# Mutational analysis of a minibinder against GlgD

The target was the glucose-1-phosphate adenylyltransferase subunit GlgD from Cetobacterium.

Target sequence: MLTNYIGIISSFESRSLLKTLTLHRGISTVPIAGKYRAIDFPLSYMINAGIKTINVLTNKSCRSLRTHLDVSKSWGLNRKSGGLVIHNDDLPTDAELLMANFNDLWQSHEDMVVIAPTYMICNINLKKAMEFHELSDADVTVIYKNISEPSDAFIGCDILDFNERNILTRVCDNFSPKKNINISTEVFLIKKDLLFSLLLSRPNREIALKDIIYRSKNNLNIKGFEHKEYLSCLNSLGNYFKTNMDMIKTTNLKEVFFNENRPIFSKIKDSIPTHYLNGADVKNAIISNECSIKGKVTNSVLSRYVTIEAGAEVENCIILQSCTIKSGAVLKNTIVDKEVIVEEGKSEGHFAYPLVIQKNM

Starting minibinder: SKEQDEMLYLLNMMQRMANSAVKELKDMGDKSDEAKMLMKMAKKILRMIKKLKKEPKLSKKKFEKIRAMMIKLRKLFFRYKKKNR

The two are predicted to dock like this:
């Protein structure tokens, strides 16, 4: 079924919150749950909603992003009639980059636009959001999640206040854990014509797309659509670590990745790795393909080509691609970046926060 | 000034948009009264932009008039394209 929506994915790094993990990769390509990348989520929920044309806006080197997107047919995009376009330039905002490349949107036959970020990890039911938007008289629909209990997970996110008619009245920064707040997913549904009018009326070149839209609440009806399923934000190393650990839980795995009607795709056509709960040495772990496991692995997420030698112990760790954990090494609460060899007998860990090990450390 | 730089930048963007509309209308070859009206609007916007860019200090009043006309052209042009899809 064809949809009347074109997708825009904003991969602008307004925050260097993942520290060394984003030194050589953009946040859109940080690994999640072994084989997935952060951008796989908005790509998947847009494709599952029938979107055929998606523009990605990025201000960072995009070699790894292009490689990730080019080698996979899992995206289902027809390159002959539309497809996936990456706009990469060193411009200060996604709004400015969109304006510099306005012709793709200008010339497209779709009347509607969905805008999404790369750092919000969720599986949005965009079909339902589209139906909501079309049945309501809203000018814009913003997708949000209600967070009932105080949490550090959403510090730095946007809090949305709606009135009794479900119209957005206030947007503010989340500075501290609070009870019963509405966190913006930063996913917006808007008519293409209206988006261009907002872009032409923006106050300056330094304002981001989301803020251009939020500012319109003074003159337009922005209504909320609630996302009730899993949501996390890649706004810190701690939240990155927690996001990966959340996926070890079977309920989150099924809800997010293996939703029968809304699967998450990746460049690798294999299904998400099954929890490896059997066997003497592996418990409660996500193990990607091509690993060699001879040691103990507990409560951990392993990417492809990871080797865990006999006598090694790995607990509460994220082990990225092509790492070797040598015999007798003991790791706890640690992120091991790609292509690292942890030497024989080495012991690393910190219970209060995840330690990051990178090449040549 | 910073305000002058922002107006000039947006004038350049509106110029590109109006030029794109003119090119699309020429490529479609539609001789209807509606297509002719849109062509006249786009060309008028281009002339107004050219004149304003020659002023030593960009008039905010003239800039806002051009912006309003560009927003209107865009709305009418999208309706036109939708009807002639």
């Amino acid at each position: 079924m064809l949809t009347n929506y074109i997708g825009i994915i904003s991969s602008f790094e307004s925050r260097s919150l993942l520290k060394t993990l984003t030194l050589h990769r953009g946040i859109s390509t940080v690994p999640i749950a072994g084989k997935y990348r952060a951008i796989d989520f908005p790509l998947s929920y847009m494709i599952n909603a029938g979107i055929k044309t998606i523009n990605v806006l990025t201000n960072k080197s995009c070699r790894s992003l292009r490689t990730h997107l080019d080698v996979s047919k899992s995206w289902g995009l027809n390159r002959k009639s539309g497809g996936l376009v990456i706009h990469n330039d060193d411009l200060p905002t996604d709004a400015e980059l969109l304006m510099a490349n306005f012709n793709d949107l200008w010339q497209s036959h779709e009347d509607m636009v969905v805008i999404a970020p790369t750092y919000m990890i969720c599986n949005i039911n965009l079909k339902k959001a589209m139906e909501f938007h079309e049945l309501s008289d809203a000018d814009v629909t913003v997708i949000y999640k209600n967070i009932s209990e105080p949490s550090d997970a959403f510090i730095g996110c946007d809090i949305l206040d709606f009135n009794e008619r479900n119209i957005l009245t206030r947007v503010c920064d989340n500075f501290s854990p609070k009870k019963n707040i509405n966190i913006s997913t930063e996913v917006f549904l808007i008519k293409k014509d209206l988006l261009f009018s907002l872009l032409l009326s923006r106050p300056n070149r330094e304002i981001a797309l989301k803020d251009i839209i939020y500012r319109s609440k003074n003159n337009l009806n922005i209504k909320g659509f609630e996302h009730k399923e899993y949501l996390s934000c890649l706004n810190s190393l701690g939240n990155y670590f927690k996001t990966n650990m959340d996926m070890i839980k079977t309920t989150n795995l099924k809800e997010v990745f293996f939703n029968e009607n809304r699967p998450i795709f990746s460049k690798i056509k294999d299904s998400i790795p099954t929890h490896y709960l059997n066997g003497a040495d592996v418990k409660n772990a996500i193990i990607s393909n091509e690993c060699s496991i001879k040691g103990k692995v507990t409560n951990s997420v392993l990417s492809r080509y990871v080797t865990i030698e006999a006598g090694a112990e790995v607990e509460n760790c994220i082990i990225l691609q092509s790492c070797t954990i040598k015999s007798g090494a003991v790791l706890k609460n640690t992120i091991v970046d790609k292509e690292v060899i942890v030497e024989e007998g080495k012991s690393e860990g910190h219970f209060a926060y995840p330690l990051v090990i990178q090449k040549n450390m | 000034s910073k305000e002058q730089d922002e107006m000039l930048y947006l004038l350049n963007m509106m110029q590109r948009m109006a030029n794109s509309a003119v090119k699309e209308l020429k490529d479609m070859g539609d001789k209807s009264d509606e297509a002719k009206m849109l062509m006249k609007m786009a060309k008028k916007i281009l002339r107004m932009i050219k004149k304003l860019k020659k002023e030593p200090k960009l008039s905010k009043k003239k800039f806002e008039k051009i912006r309003a006309m560009m927003i209107k052209l865009r709305k009418l042009f999208f309706r036109y394209k939708k009807k002639n899809r």

All structures and statements about binding here came from computation, not experiment.

## Glu24 to Lys and Lys82 to Gln

The first mutant, Glu24 to Lys with Lys82 to Gln, ranked far worse than the starting design. Binder Glu24 had hydrogen-bonded to target Trp106, and binder Lys82 had formed a salt bridge with target Asp111. The mutant could not be placed reliably on the target, perhaps because lysine cannot accept that hydrogen bond and glutamine lacks the charge for the bridge.

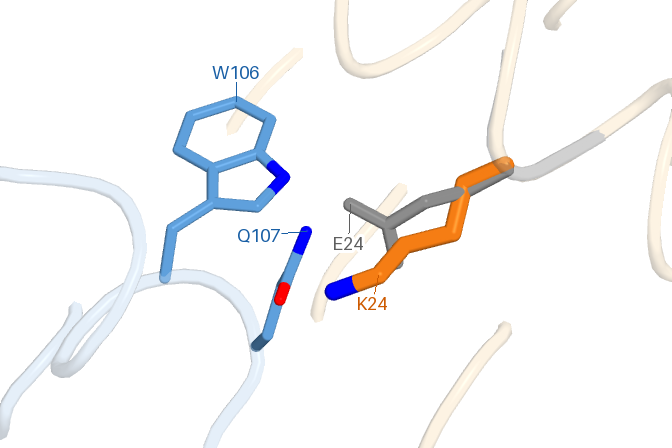
Glu24 to Lys, overlaid on the earlier pose near target Trp106 and Gln107, with the old side chain gray, the new one orange and target residues blue. Only one of the repeated predictions is pictured each time, with dashes for its possible hydrogen bonds; the text counts only contacts that most of the models share.

## Tyr9 to Phe and Glu24 to Ser

Predicted binding was weaker with Tyr9 to Phe and Glu24 to Ser. Phenylalanine preserved the packing against target Glu96 and Arg205, but the shorter serine hydrogen-bonded to target Gln107 instead of Trp106. Binder Glu6 also lost its salt bridge to target Arg205. Either mutation could have been responsible.

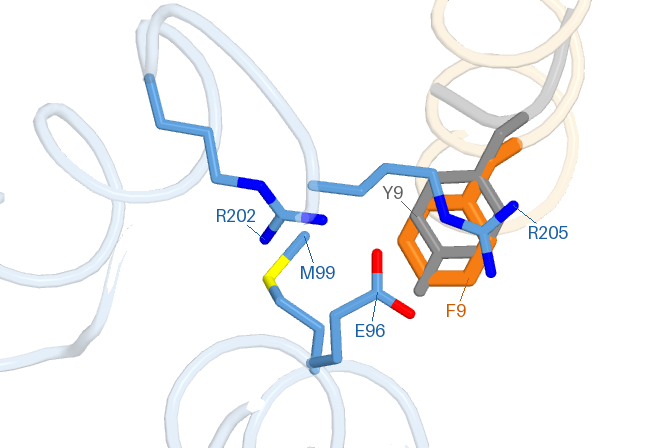
Tyr9 to Phe beside target Glu96, Met99, Arg202 and Arg205.

## Met13 to Phe and Met17 to Leu

Met13 to Phe with Met17 to Leu, both in the first helix, was superior by the score and became the current lead. Binder Met13 had touched only target Met99, whereas phenylalanine also reached Phe102, Phe196 and Leu200. Leu17 retained target Phe102 and Trp106 but gave up the methionine's contacts with Met99, Phe196 and Leu200. The ring thus took over much of this hydrophobic patch, which the pair may have filled more snugly.

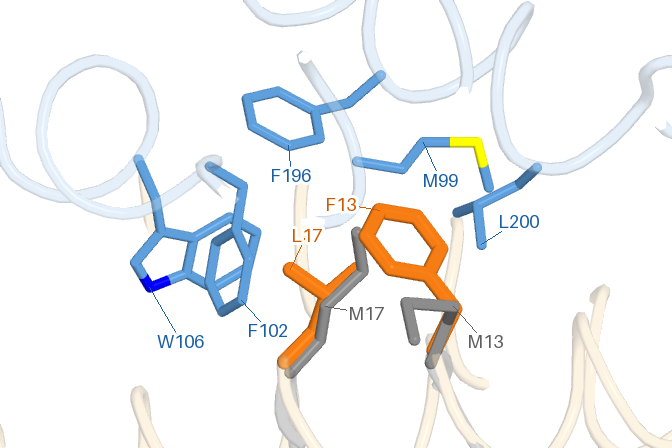
Met13 to Phe and Met17 to Leu against target Met99, Phe102, Trp106, Phe196 and Leu200.

## Phe77 to Leu

Phe77 to Leu, in the third helix, was predicted to diminish binding. The ring had rested on target Trp106, which leucine only grazed. Binder Phe78 also lost Trp106, and binder Arg74 lost target Asp193 and Phe196. These neighbouring shifts may have mattered more than removal of the ring itself.

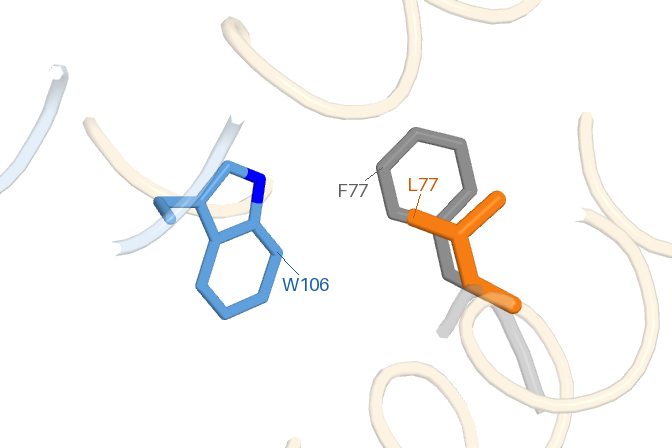
Phe77 to Leu beside target Trp106.

## Tyr9 to Ser

Tyr9 to Ser ranked far worse than the current lead. The tyrosine had lain against target Met99, Arg202 and Arg205, and without it no dependable binding arrangement emerged. Serine was probably too small to cover the methionine and the arginines' hydrocarbon stems.

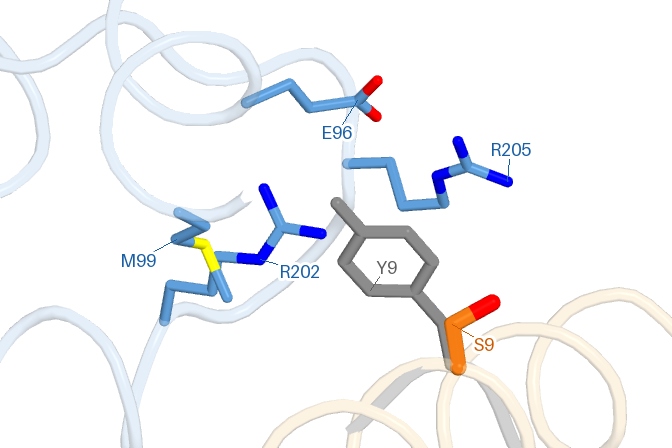
Tyr9 to Ser, overlaid on the earlier pose near target Glu96, Met99, Arg202 and Arg205.

## Ser20 to Ile and Lys51 to Ala

With Ser20 to Ile and Lys51 to Ala, predicted binding was much stronger, and both mutations were carried forward. Binder Ser20 had touched target Phe102 and hydrogen-bonded to Trp106; isoleucine instead packed against Asn103 and Gln107. Position 51, in the binder's second helix, made no persistent target contact in either form. Added packing may have helped, as may alanine's preference for helices, but neither mutation was tested alone.

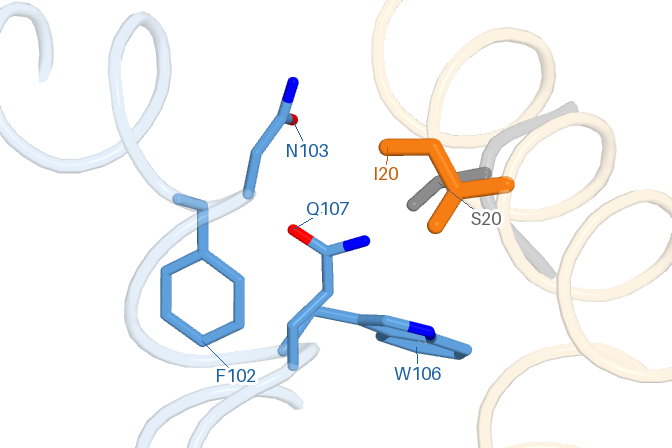
Ser20 to Ile among target Phe102, Asn103, Trp106 and Gln107.

## Arg85 to Met

Arg85 to Met ranked level with the current lead and was not retained. Both side chains at the binder's C-terminus leaned on target His109, suggesting that the positive charge contributed little.

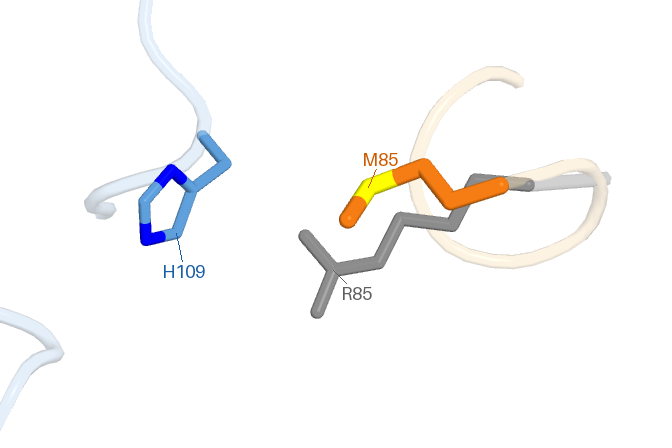
Arg85 to Met beside target His109.

## Arg85 to Ala

Predicted binding was essentially unchanged by Arg85 to Ala. Alanine made no lasting contact with target His109, so that packing appeared dispensable too. The current lead kept its arginine.

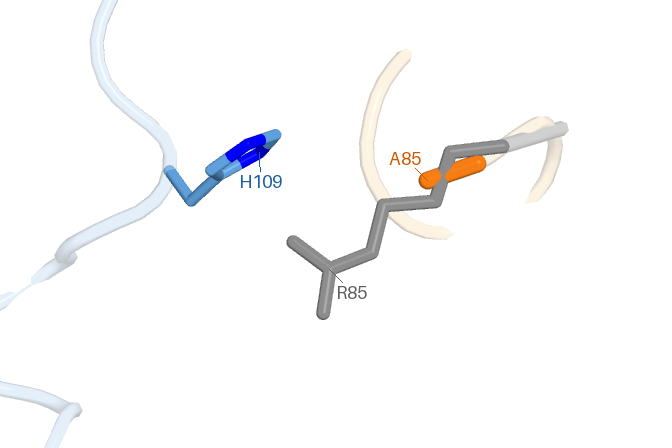
Arg85 to Ala beside target His109.

## Leu17 to Glu

Leu17 to Glu was far inferior by the score. The leucine had sat against target Trp106 and Phe196, and the mutant had no convincing modelled placement. Burying a carboxylate among aromatic rings would cost its hydration with little in return, a likely explanation.

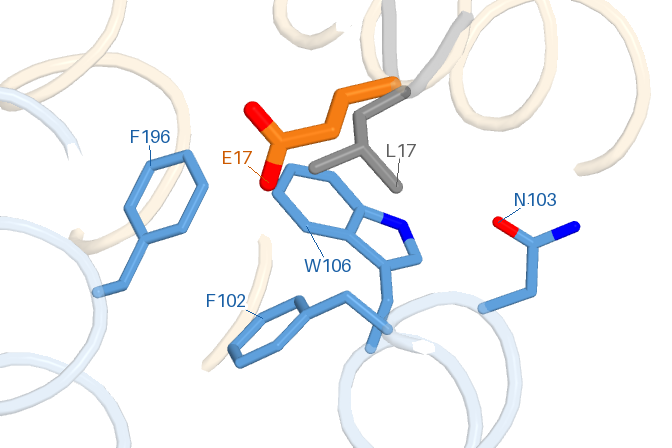
Leu17 to Glu, overlaid on the earlier pose near target Phe102, Asn103, Trp106 and Phe196.

## Leu17 to Met and Ala21 to Phe

Combining Leu17 to Met with Ala21 to Phe was predicted to diminish binding sharply. Methionine kept target Trp106 and Phe196 and added Phe102, while phenylalanine packed against Trp106, which alanine had only brushed. Binder Glu6, Arg16 and Met70 lost contacts. Since the starting design had accommodated Met17, crowding at position 21 was a plausible but unproven cause.

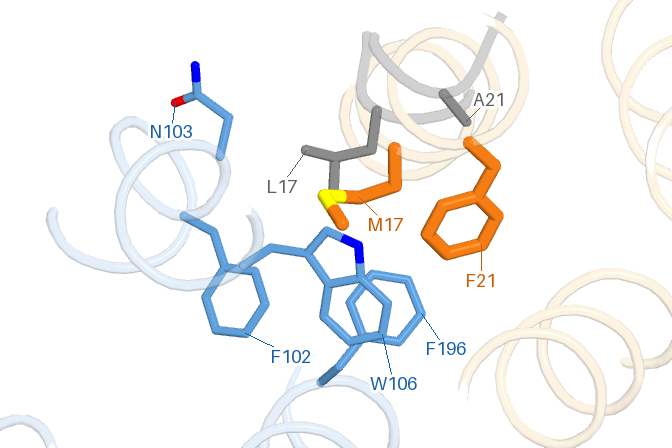
Leu17 to Met and Ala21 to Phe near target Phe102, Asn103, Trp106 and Phe196.

## Leu10 to Phe and Lys75 to Glu

The mutant carrying Leu10 to Phe and Lys75 to Glu ranked far worse. Binder position 10 moved from target Leu200 to Met99 and Arg202, while binder Glu6 and Tyr9 lost their hold on Arg202. Binder Lys75 had packed against target Asp193, which glutamate scarcely reached. Displacement by the new ring and repulsion between the acids could each have contributed.

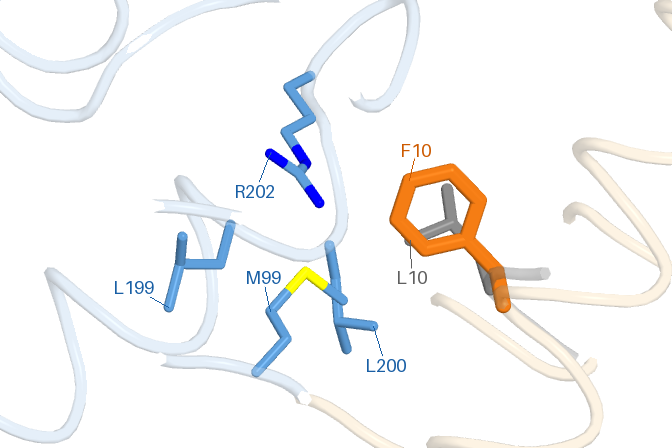
Leu10 to Phe near target Met99, Leu199, Leu200 and Arg202.

## Arg74 to Ile

Arg74 to Ile was predicted to boost binding and became the current lead. The arginine had packed against target Trp106 and Phe196, hydrogen-bonded to the Trp106 backbone and formed a salt bridge with Asp193, but it also lay near the positive Lys192. Isoleucine packed against Trp106, Asp193 and Phe196. Nonpolar packing without charge repulsion apparently outweighed the lost polar bonds.

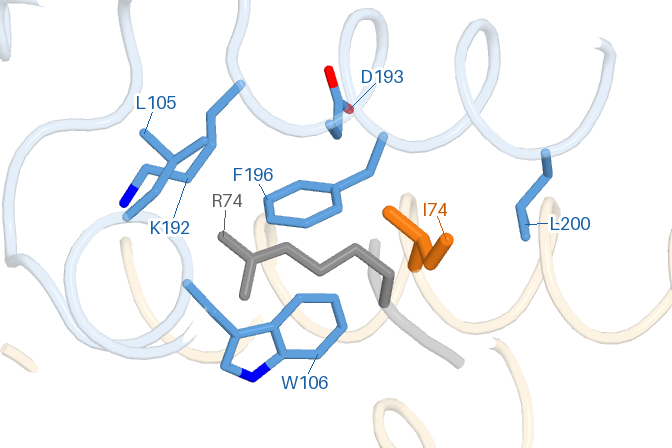
Arg74 to Ile among target Leu105, Trp106, Lys192, Asp193, Phe196 and Leu200.

## Arg16 to Val

Arg16 to Val was comparable by the score and was not adopted. Valine kept the contact with target Phe102 but lost the hydrogen bonds to the backbone of Met99 and Ala100. Those bonds may have been worth little, or offset by new contacts such as binder Glu24 with target Gln107.

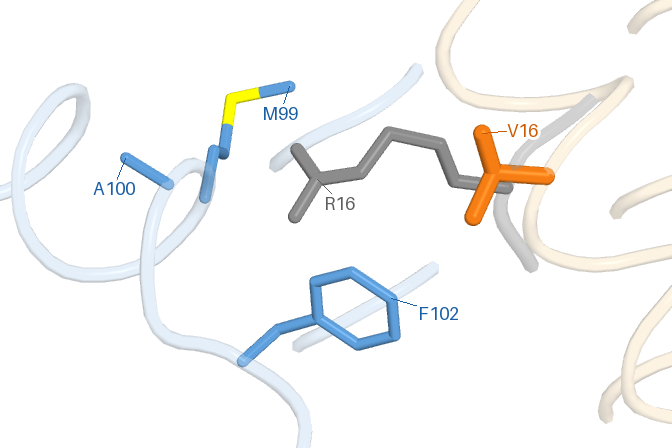
Arg16 to Val beside target Met99, Ala100 and Phe102.

## Phe77 to Met

Phe77 to Met ranked about the same, leaving the current lead in place. Like leucine earlier, methionine made only marginal contact with target Trp106, so that loss alone could not explain their different outcomes. This time the neighbouring contacts held, although the surrounding binder sequence also differed.

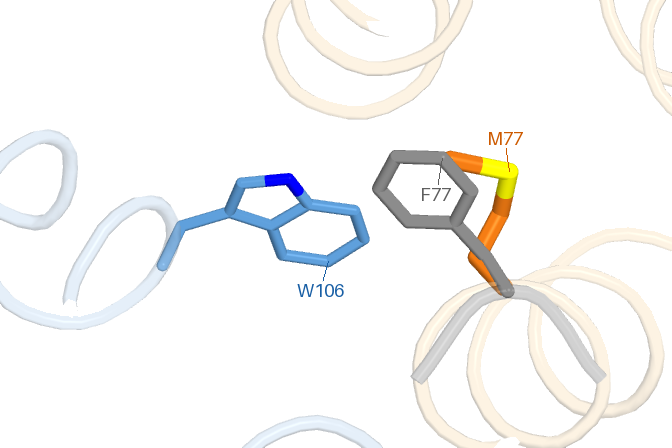
Phe77 to Met beside target Trp106.

## Ala21 to Lys and Lys75 to Trp

Predicted binding was much weaker after Ala21 to Lys and Lys75 to Trp. The new residues packed against target Trp106 and Asp193 respectively, where their predecessors had made little contact. However, binder Glu24 and Phe77 both lost Trp106. Crowding at position 21 again seemed possible, though the tryptophan's effect could not be separated.

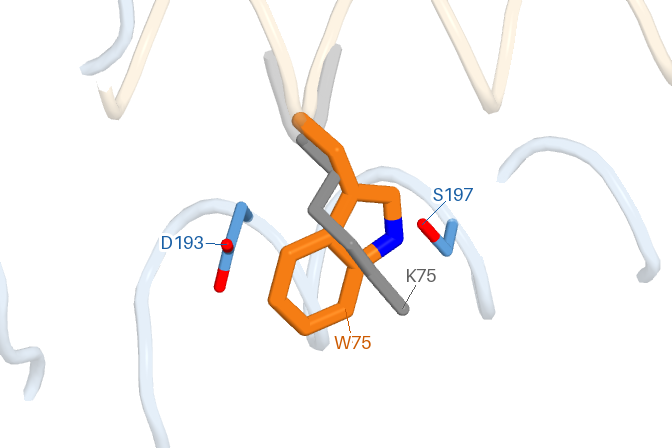
Lys75 to Trp near target Asp193 and Ser197.

## Arg16 to Met and Ile20 to Ser

Arg16 to Met with Ile20 to Ser left predicted binding about level and was not kept. Methionine retained target Phe102 without the backbone hydrogen bonds. Serine gave up target Asn103 and Gln107, but touched Phe102 and hydrogen-bonded to Trp106. Isoleucine was therefore not essential in this setting, which cautioned against crediting it alone for the earlier gain.

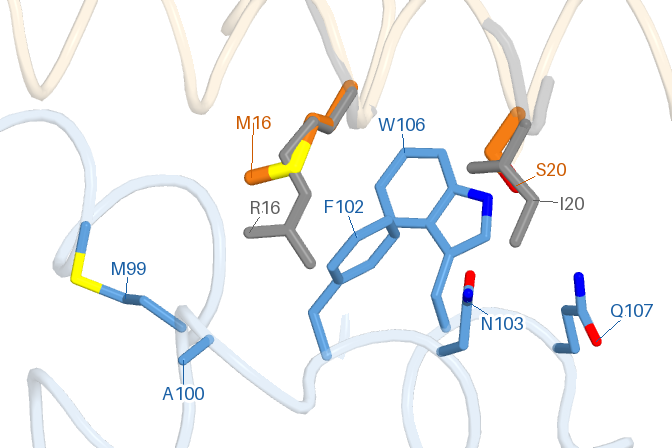
Arg16 to Met and Ile20 to Ser near target Met99, Ala100, Phe102, Asn103, Trp106 and Gln107.

## The final design

The best design carried Met13 to Phe, Met17 to Leu, Ser20 to Ile, Lys51 to Ala and Arg74 to Ile. It ranked far better than the start, with a confidently predicted interface.

Final minibinder: SKEQDEMLYLLNFMQRLANIAVKELKDMGDKSDEAKMLMKMAKKILRMIKALKKEPKLSKKKFEKIRAMMIKLIKLFFRYKKKNR

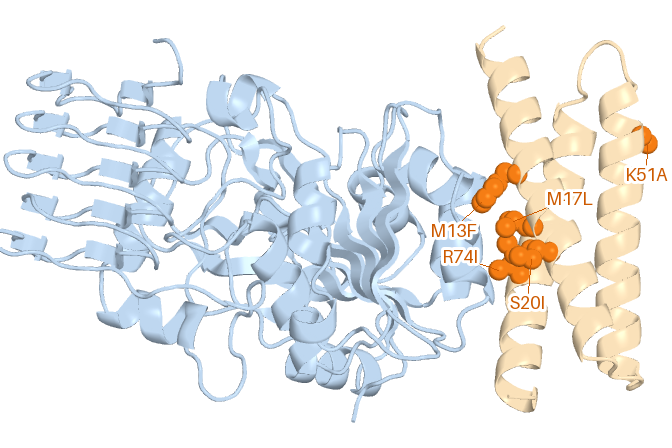
The final complex, with the target pale blue, the binder pale orange and side chains that differ from the start as orange spheres.

## What the predictions favored

The predictions favored nonpolar coverage of target Met99, Phe102, Trp106, Phe196 and Leu200 by the binder's first and third helices. The preferred arrangement had an aromatic ring at binder position 13, an uncharged hydrophobe at 17, isoleucine rather than arginine at 74, and a large side chain such as tyrosine at 9. Binder Phe78, never varied, also lay against this patch.

Around that core, binder Glu6, Glu24 and Lys82 paired with target Arg202, Trp106 and Asp111 respectively, though their individual value was not isolated. Binder positions 16 and 85 tolerated substitution, as did 20 in one pairing, while 77 accepted methionine.

The clearest things to avoid in the binder were an acid at 17 and serine at 9, followed by leucine at 77. Enlarging Ala21 or Leu10, or replacing Glu24, Lys75 or Lys82, was also disfavored, but only in paired mutations that left the cause uncertain.